Designing a minibinder against a BclA C-terminal domain-containing protein

The target is a BclA C-terminal domain-containing protein from Priestia.

Target sequence: MTHPSNRNNNEKCCQKEAECIVNDYGTPVVGETVGALVGVAANTITRLPLTTVIFKTPGIKIPQDGGITVQEDGEYFISFNGSFTLPAVPATTPTITFSVFTPNFSGTALTALTTATTGIATLAELVCLQAGDTVYVTVRSSTILASATGILVVAKVED

Starting binder: NRYYRALKNIKSAASETVGFSEEEIAELESILEELASAPEDDEDEAFFRFRRLLKRIFRLFRERQ

Predicted structure:
């Protein structure tokens, strides 16, 4: 079996992409949290307070600062759906960045304005996580944001 | 059900990230409808359908990368 270079490990995270004809019906590992900020200072990296639990199973913990901490090694799907508002129509196009972090991954959500003062941000990624790893989200904007909100989902796909 | 909402969010983010074809979207919507029709009190069936759909999204996502 040919592996991507540099993925020396671990069979658990990287090898099972194909094989399970018989699904492992083990316990689900899924978490969904939401959070919001009212008033985001310009040019400041601010952690989104993803502390409101919509749904979680065993194997998911919610860190005090927000996000999702997994309790099992595995391959996880991470999805982030965010939105933001501007206090007024800006004179120049602002840059709004939502970033998703894990110990071994970071990614920037794709953003788009939906109106002159509102927009959305999305990211999906497949990430190998170890027990104790936290997924969290930050926002940074070139201008003040009136609000920033988001929904983070982390779901285990493979062991 | 609660699995439905989580998967809907995952599907939306995945589609926005990699772009699924119209046929793939229709397939995923059909499977998502199947999850929505799971008996409310049958957690095992809901989870089974959740995992099946999640793995389908995973495969489609992987093919686009």
């Amino acid at each position: 079996m040919t592996h991507p270079s540099n993925r020396n490990n671990n069979e658990k995270c990287c090898q099972k992409e194909a094989e399970c004809i018989v699904n492992d019906y083990g316990t689900p590992v899924v978490g969904e949290t939401v959070g919001a900020l009212v008033g985001v200072a310009a040019n400041t990296i601010t952690r989104l307070p993803l502390t409101t639990v919509i749904f979680k199973t065993p194997g998911i913990k919610i860190p005090q600062d927000g996000g999702i901490t997994v309790q099992e090694d595995g391959e996880y799907f991470i999805s982030f759906n965010g939105s933001f508002t501007l206090p007024a129509v800006p004179a120049t196009t602002p840059t709004i960045t939502f970033s998703v972090f894990t110990p071994n991954f970071s990614g920037t959500a794709l953003t788009a304005l939906t109106t002159a003062t509102t927009g959305i941000a999305t990211l999906a990624e497949l990430v190998c996580l170890q027990a104790g790893d936290t997924v969290y989200v930050t926002v940074r904007s070139s201008t003040i944001l009136a609000s920033a909100t988001g929904i983070l989902v982390v779901a285990k796909v493979e062991d | 059900n609660r699995y439905y909402r989580a998967l809907k969010n995952i599907k939306s983010a995945a589609s926005e990230t990699v772009g699924f074809s119209e046929e793939e979207i229709a397939e995923l919507e059909s499977i998502l409808e199947e999850l929505a029709s799971a008996p409310e009190d049958d957690e095992d069936e809901a989870f089974f359908r959740f995992r099946r759909l999640l793995k389908r999204i995973f495969r489609l996502f992987r093919e686009r990368q």

The structures and binding effects that follow are all model predictions, and experiments might show something different.

1. Does changing phenylalanine 58 to tyrosine, in the binder's third helix, push predicted affinity up or down? Up, by a large margin. Both rings lie against the target's Phe77, Leu126 and Val157, but tyrosine's hydroxyl adds a hydrogen bond to nearby Glu75. The likely advantage is that one side chain now satisfies both a greasy patch and its polar rim. Elsewhere, the binder's Phe50 picks up target Pro28, and its Gln65 hydrogen-bonds to target Glu125. This design becomes the incumbent, on which further substitutions are made.

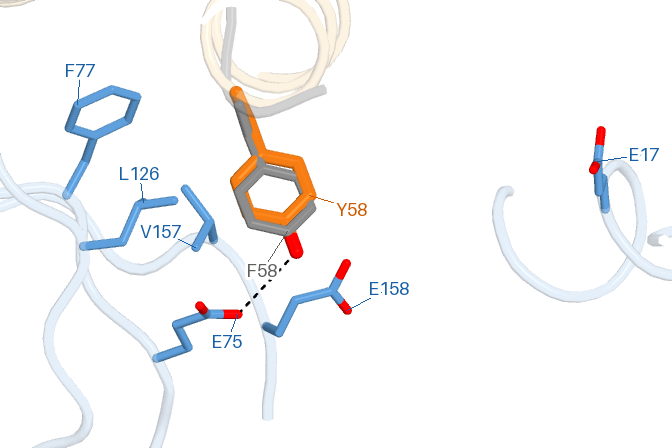
Phenylalanine 58 to tyrosine, with the old side chain in gray, the new one in orange, and target residues including Glu75, Phe77, Leu126 and Val157 in blue. These views use one predicted model apiece and draw its polar contacts as dashes; the text goes by what most predictions agree on, which may be fewer bonds.

2. Should we worry that arginine 62 to lysine, a turn farther along that helix, might wreck binding? No, predicted binding seems unaffected. Arginine only grazes the target's Glu75 and Leu126, and lysine grazes Glu75 alone. The positive charge remains, and there is probably little contact to lose. The incumbent stays.

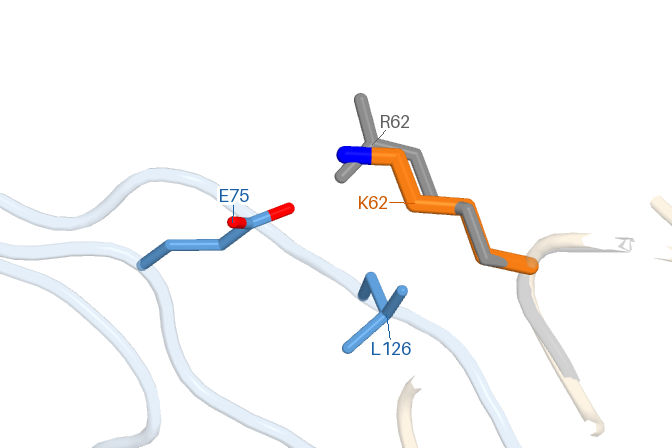
Arginine 62 to lysine, beside target Glu75 and Leu126.

3. Does the tyrosine 58 to arginine variant gain or lose affinity? Neither; its predicted affinity is about the same. Arginine gives up the target's Phe77, keeps Leu126 and Val157, and replaces the hydrogen bond with salt bridges to Glu75 and Glu158. Charge pairing plausibly makes up for the missing ring and for contacts lost elsewhere, including the binder's Phe50 with target Pro28. Tyr58 is retained.

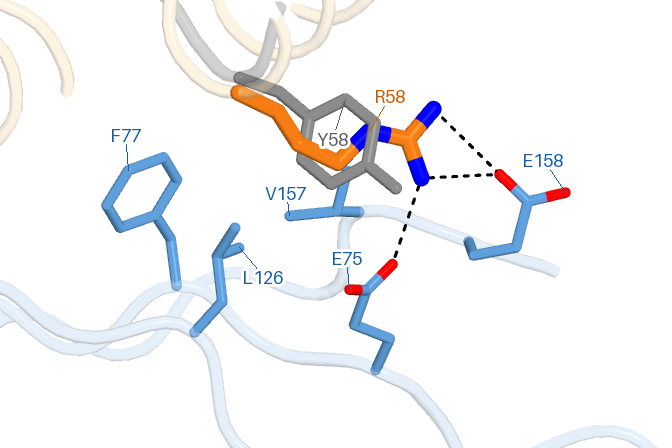
Tyrosine 58 to arginine, among target Glu75, Phe77, Leu126, Val157 and Glu158.

4. Which way does arginine 5 to tyrosine, in the first helix, move affinity? Neither way, the prediction suggests. Arginine forms a salt bridge with the target's Glu32 and rests against Ile54, whereas tyrosine merely brushes Glu32. The bridge from binder Arg51 to target Asp24 also disappears. These pairings may be worth little, as is common for salt bridges exposed to water. The incumbent is unchanged.

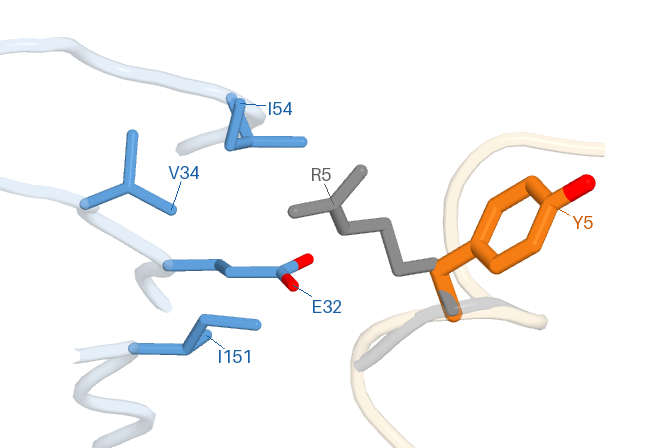
Arginine 5 to tyrosine, near target Glu32 and Ile54.

5. Is there reason to fear phenylalanine 50 to leucine, in the third helix? Yes, binding is predicted to worsen. The ring spans the target's Pro28 and Val30, while leucine reaches only Pro28. In the binder's first helix, Tyr3 also loses target Val30 and Arg5 loses target Ile54. A broad ring seems to cover this nonpolar surface better than a smaller, branched side chain, so Phe50 stays.

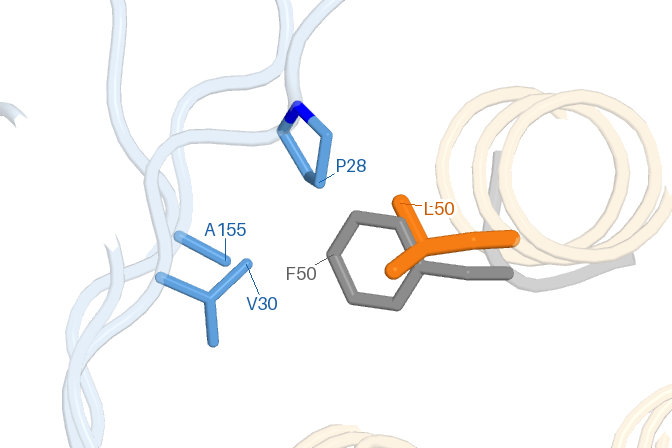
Phenylalanine 50 to leucine, beside target Pro28 and Val30.

6. With glutamate 16 to leucine, in the first helix, is affinity gained or lost? Neither; the computed result hardly moves. Both side chains lean on the target's Thr122. Trading a charge for a hydrocarbon brings no new partner, which suggests that this position is tolerant. Glu16 remains.

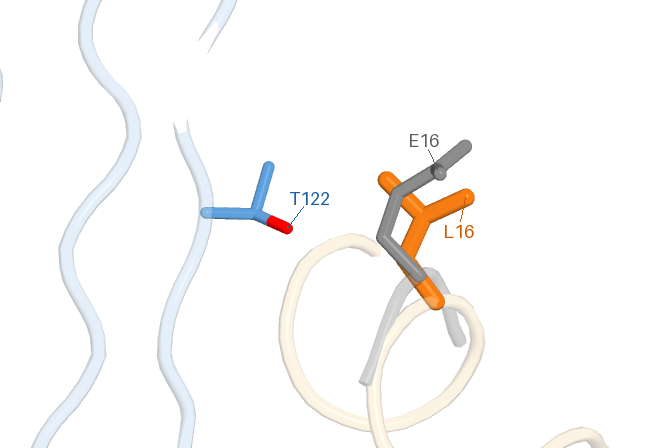
Glutamate 16 to leucine, next to target Thr122.

7. Would you expect tyrosine 58 to methionine to raise or lower affinity? It lowers it, in the model. Methionine still meets the target's Leu126 and Val157, but loses Phe77 and the hydrogen bond to Glu75. Arginine also gave up Phe77, yet had salt bridges to offer, and methionine has no comparable compensation. That probably explains the difference, and the incumbent keeps its tyrosine.

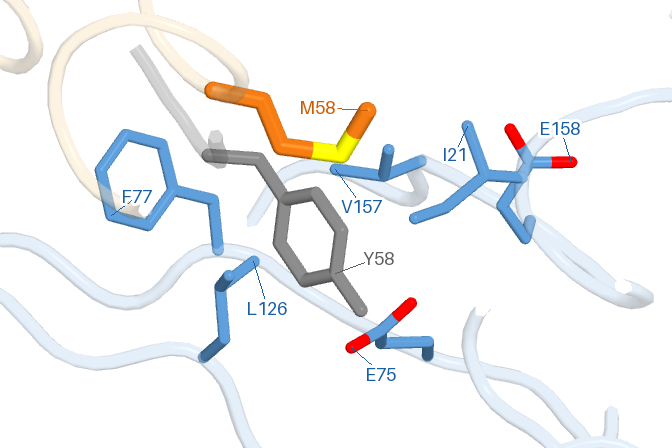
Tyrosine 58 to methionine, with target Glu75, Phe77, Leu126 and Val157.

8. Could phenylalanine 61 to tryptophan, late in the third helix, damage binding? Yes, the predicted damage is large. Both rings touch the target's Phe77, Ala124, Glu125 and Leu126, so these contacts alone do not explain it. However, the binder's Ala14 loses target Phe77, and its Arg5 and Asn9 lose target Ile54 and Ile151. Perhaps the larger ring disturbs the seating of the first helix. The substitution is discarded.

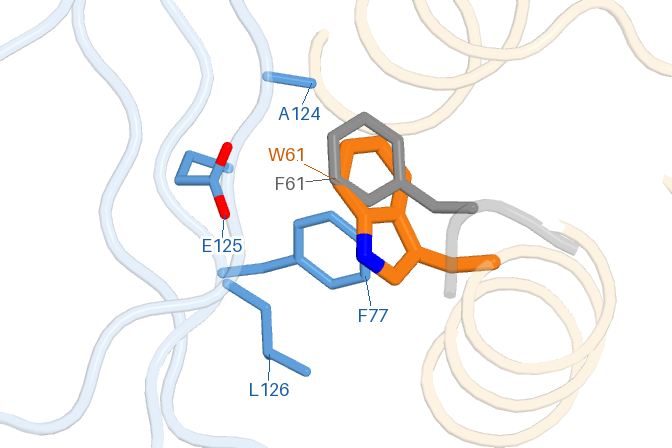
Phenylalanine 61 to tryptophan, against target Phe77, Ala124, Glu125 and Leu126.

9. Does tyrosine 3 to leucine, at the start of the first helix, gain affinity or lose it? Neither, as far as the prediction can tell. Tyrosine touches the target's Pro28, Val30 and Phe55, and leucine keeps only Phe55. Compare round 5: Pro28 and Val30 apparently depend more on the binder's Phe50 for cover than on this ring. The incumbent holds.

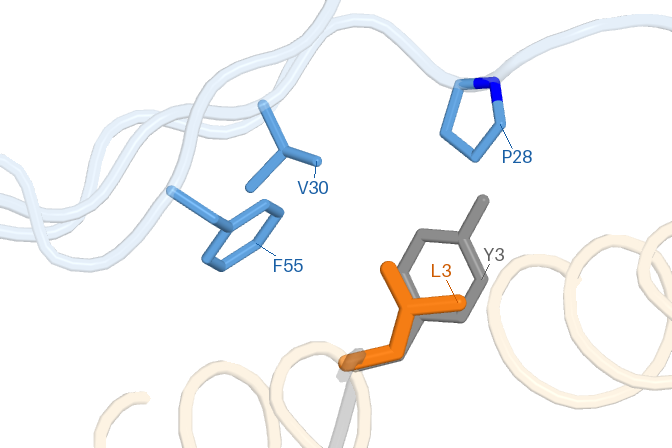
Tyrosine 3 to leucine, near target Pro28, Val30 and Phe55.

10. Does alanine 14 to tyrosine, in the first helix, send affinity up or down? Sharply down, by the model's estimate. Alanine's methyl group sits against the target's Phe77. Tyrosine instead lies along the target's Thr122, Leu123 and Ala124, hydrogen-bonding to Ser79 and to the backbone of Leu123 and Ala124. But the whole binder shifts, and its Tyr3 and Arg5 lose contacts. The ring probably cannot fit where the methyl did, and its new bonds fail to repay the displacement. Ala14 stays.

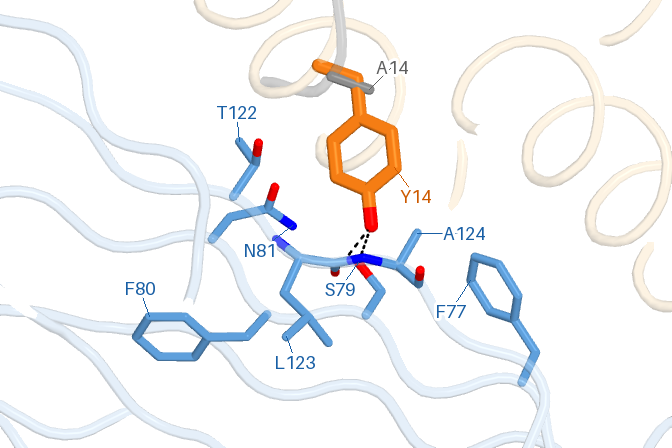
Alanine 14 to tyrosine, with the old binder laid onto the new pose, near target Phe77, Ser79, Thr122, Leu123 and Ala124.

11. Need we be concerned about the neighboring substitution, alanine 13 to valine? Yes, modelled binding weakens. Alanine rests on the target's Ser79, while valine meets Leu123 and Ala124 instead. The binder's Asn9 loses its backbone hydrogen bond with target Asn81 and its contact with Ile151, and binder Glu16 leaves target Thr122. The branched side chain may keep the helix from lying close to the target's strands. It is not carried forward.

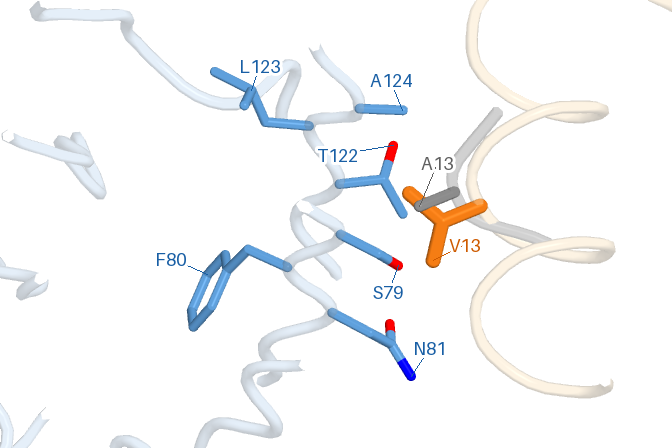
Alanine 13 to valine, with target Ser79, Asn81, Leu123 and Ala124.

12. Is alanine 14 to methionine a gain in affinity or a loss? A large predicted loss. Methionine keeps the target's Phe77 and adds Ala124, but the binder's Asn9, Phe50 and Gln65 lose their contacts with target Ile151, Pro28 and Glu125, respectively. Even a flexible side chain seems too bulky here, unsettling distant parts of the interface. The incumbent keeps alanine.

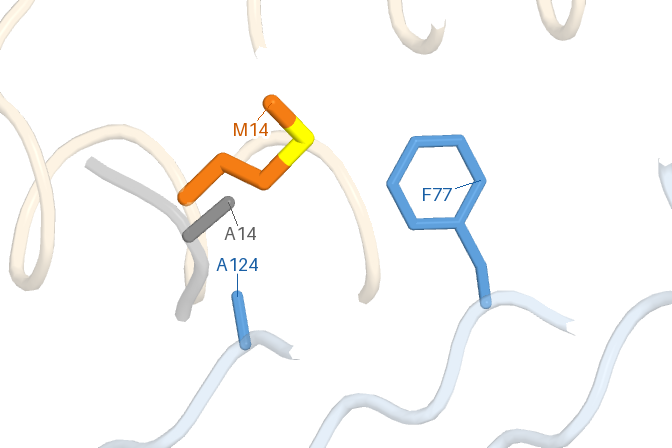
Alanine 14 to methionine, beside target Phe77 and Ala124.

13. What about alanine 6 to tyrosine, in the first helix: does affinity rise or fall? It falls steeply in the prediction, and the model cannot place this variant on the target with confidence. Alanine makes only glancing contact with the target's Val30, Glu32 and Val153. What looks like spare room may be too tight for a ring, though without a reliable structure that remains a guess. Ala6 is kept.

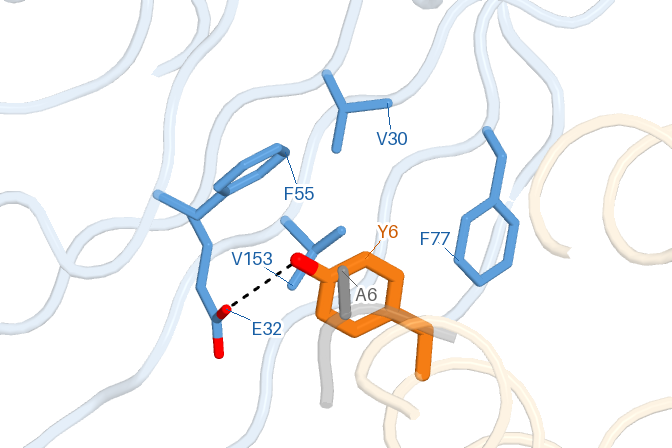
Alanine 6 to tyrosine, in the vicinity of target Val30, Glu32 and Val153.

14. Might tyrosine 58 to leucine harm binding? Yes, it is expected to weaken it. Leucine keeps the target's Phe77, Leu126 and Val157, but cannot hydrogen-bond to Glu75. Its binder neighbors Leu54, Ile57 and Phe61 also shed contacts. As with phenylalanine and methionine, nonpolar contact alone appears insufficient, and the incumbent stands.

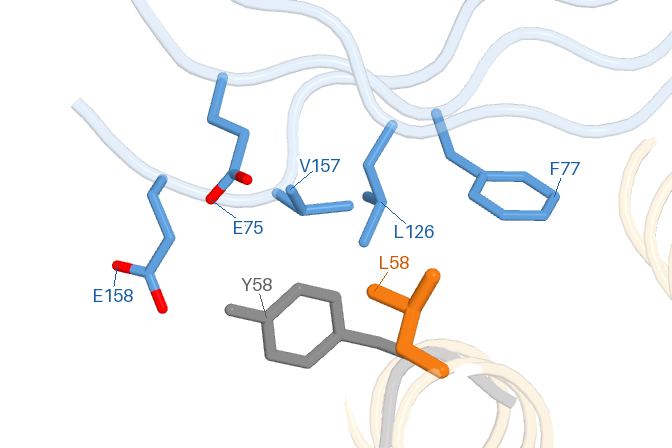
Tyrosine 58 to leucine, among target Glu75, Phe77, Leu126 and Val157.

15. Does the tyrosine 58 to histidine variant gain or lose affinity? It loses predicted affinity. Histidine touches the target's Leu126 and Val157, but neither contacts Phe77 nor bonds to Glu75. Although it is both aromatic and polar, it is probably too short to reach the carboxylate as tyrosine and arginine do. Tyr58 stays.

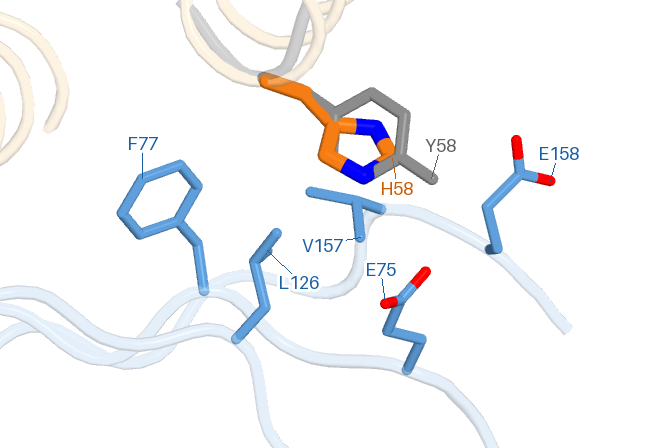
Tyrosine 58 to histidine, with target Glu75, Phe77, Leu126 and Val157.

16. Does alanine 14 to valine nudge affinity up or down? Down in the model, though less severely than with tyrosine or methionine. Valine keeps the target's Phe77 and adds Ala124, while the hydrogen bond from binder Gln65 to target Glu125 is lost. Every enlargement tried here has a cost, and the smallest costs least, which points to limited space. Alanine remains.

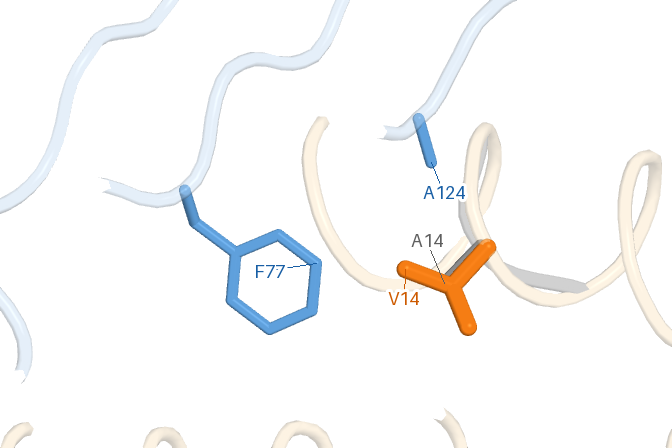
Alanine 14 to valine, next to target Phe77 and Ala124.

17. Should isoleucine 10 to leucine, in the first helix, make us uneasy? No, it is predicted to enhance binding. Leucine keeps isoleucine's contacts with the target's Phe77 and Val153 and adds Ser79, while the binder's Ala6 settles against target Val153. The two side chains are the same size, but leucine branches farther from the backbone, which probably suits this surface and is generally favorable in a helix. This design becomes the incumbent.

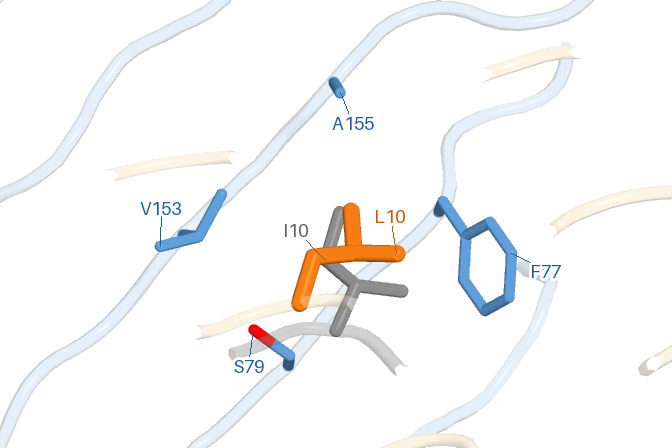
Isoleucine 10 to leucine, against target Phe77, Ser79 and Val153.

The best design overall carries phenylalanine 58 to tyrosine and isoleucine 10 to leucine. Its predicted binding is far better than that of the starting binder, and its interface is modelled with confidence.

Final binder: NRYYRALKNLKSAASETVGFSEEEIAELESILEELASAPEDDEDEAFFRFRRLLKRIYRLFRERQ

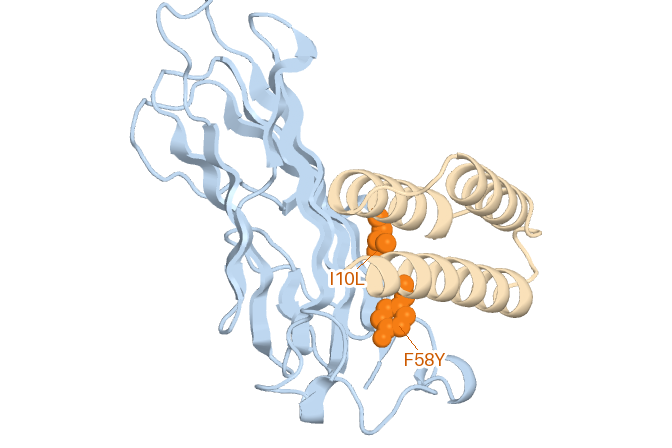
The final complex, with the target in pale blue, the binder in pale orange, and the side chains that differ from the start as orange spheres.

So what does this target want? The predictions favor close nonpolar cover of its strands around Phe77, supplied by the binder's Leu10, Ile57, Tyr58 and Phe61, with binder Leu54 on target Ala155 and Val157. Positions 54 and 57 were never varied. Leucine is preferred to isoleucine at 10, phenylalanine to tryptophan at 61, and phenylalanine to leucine at 50, where the ring covers target Pro28 and Val30.

At binder position 58, they favor a long side chain with a polar tip that can reach target Glu75, meaning tyrosine or, about equally, arginine. That explanation deserves some caution: in the final model Tyr58 keeps its nonpolar contacts but shows no hydrogen bond to Glu75, which pairs with binder Arg62 instead.

Binder positions 3, 5, 16 and 62 tolerate the substitutions tried. What the predictions disfavor most consistently is added bulk at binder positions 6, 13 and 14, where alanine seems to let the first helix lie close against the target.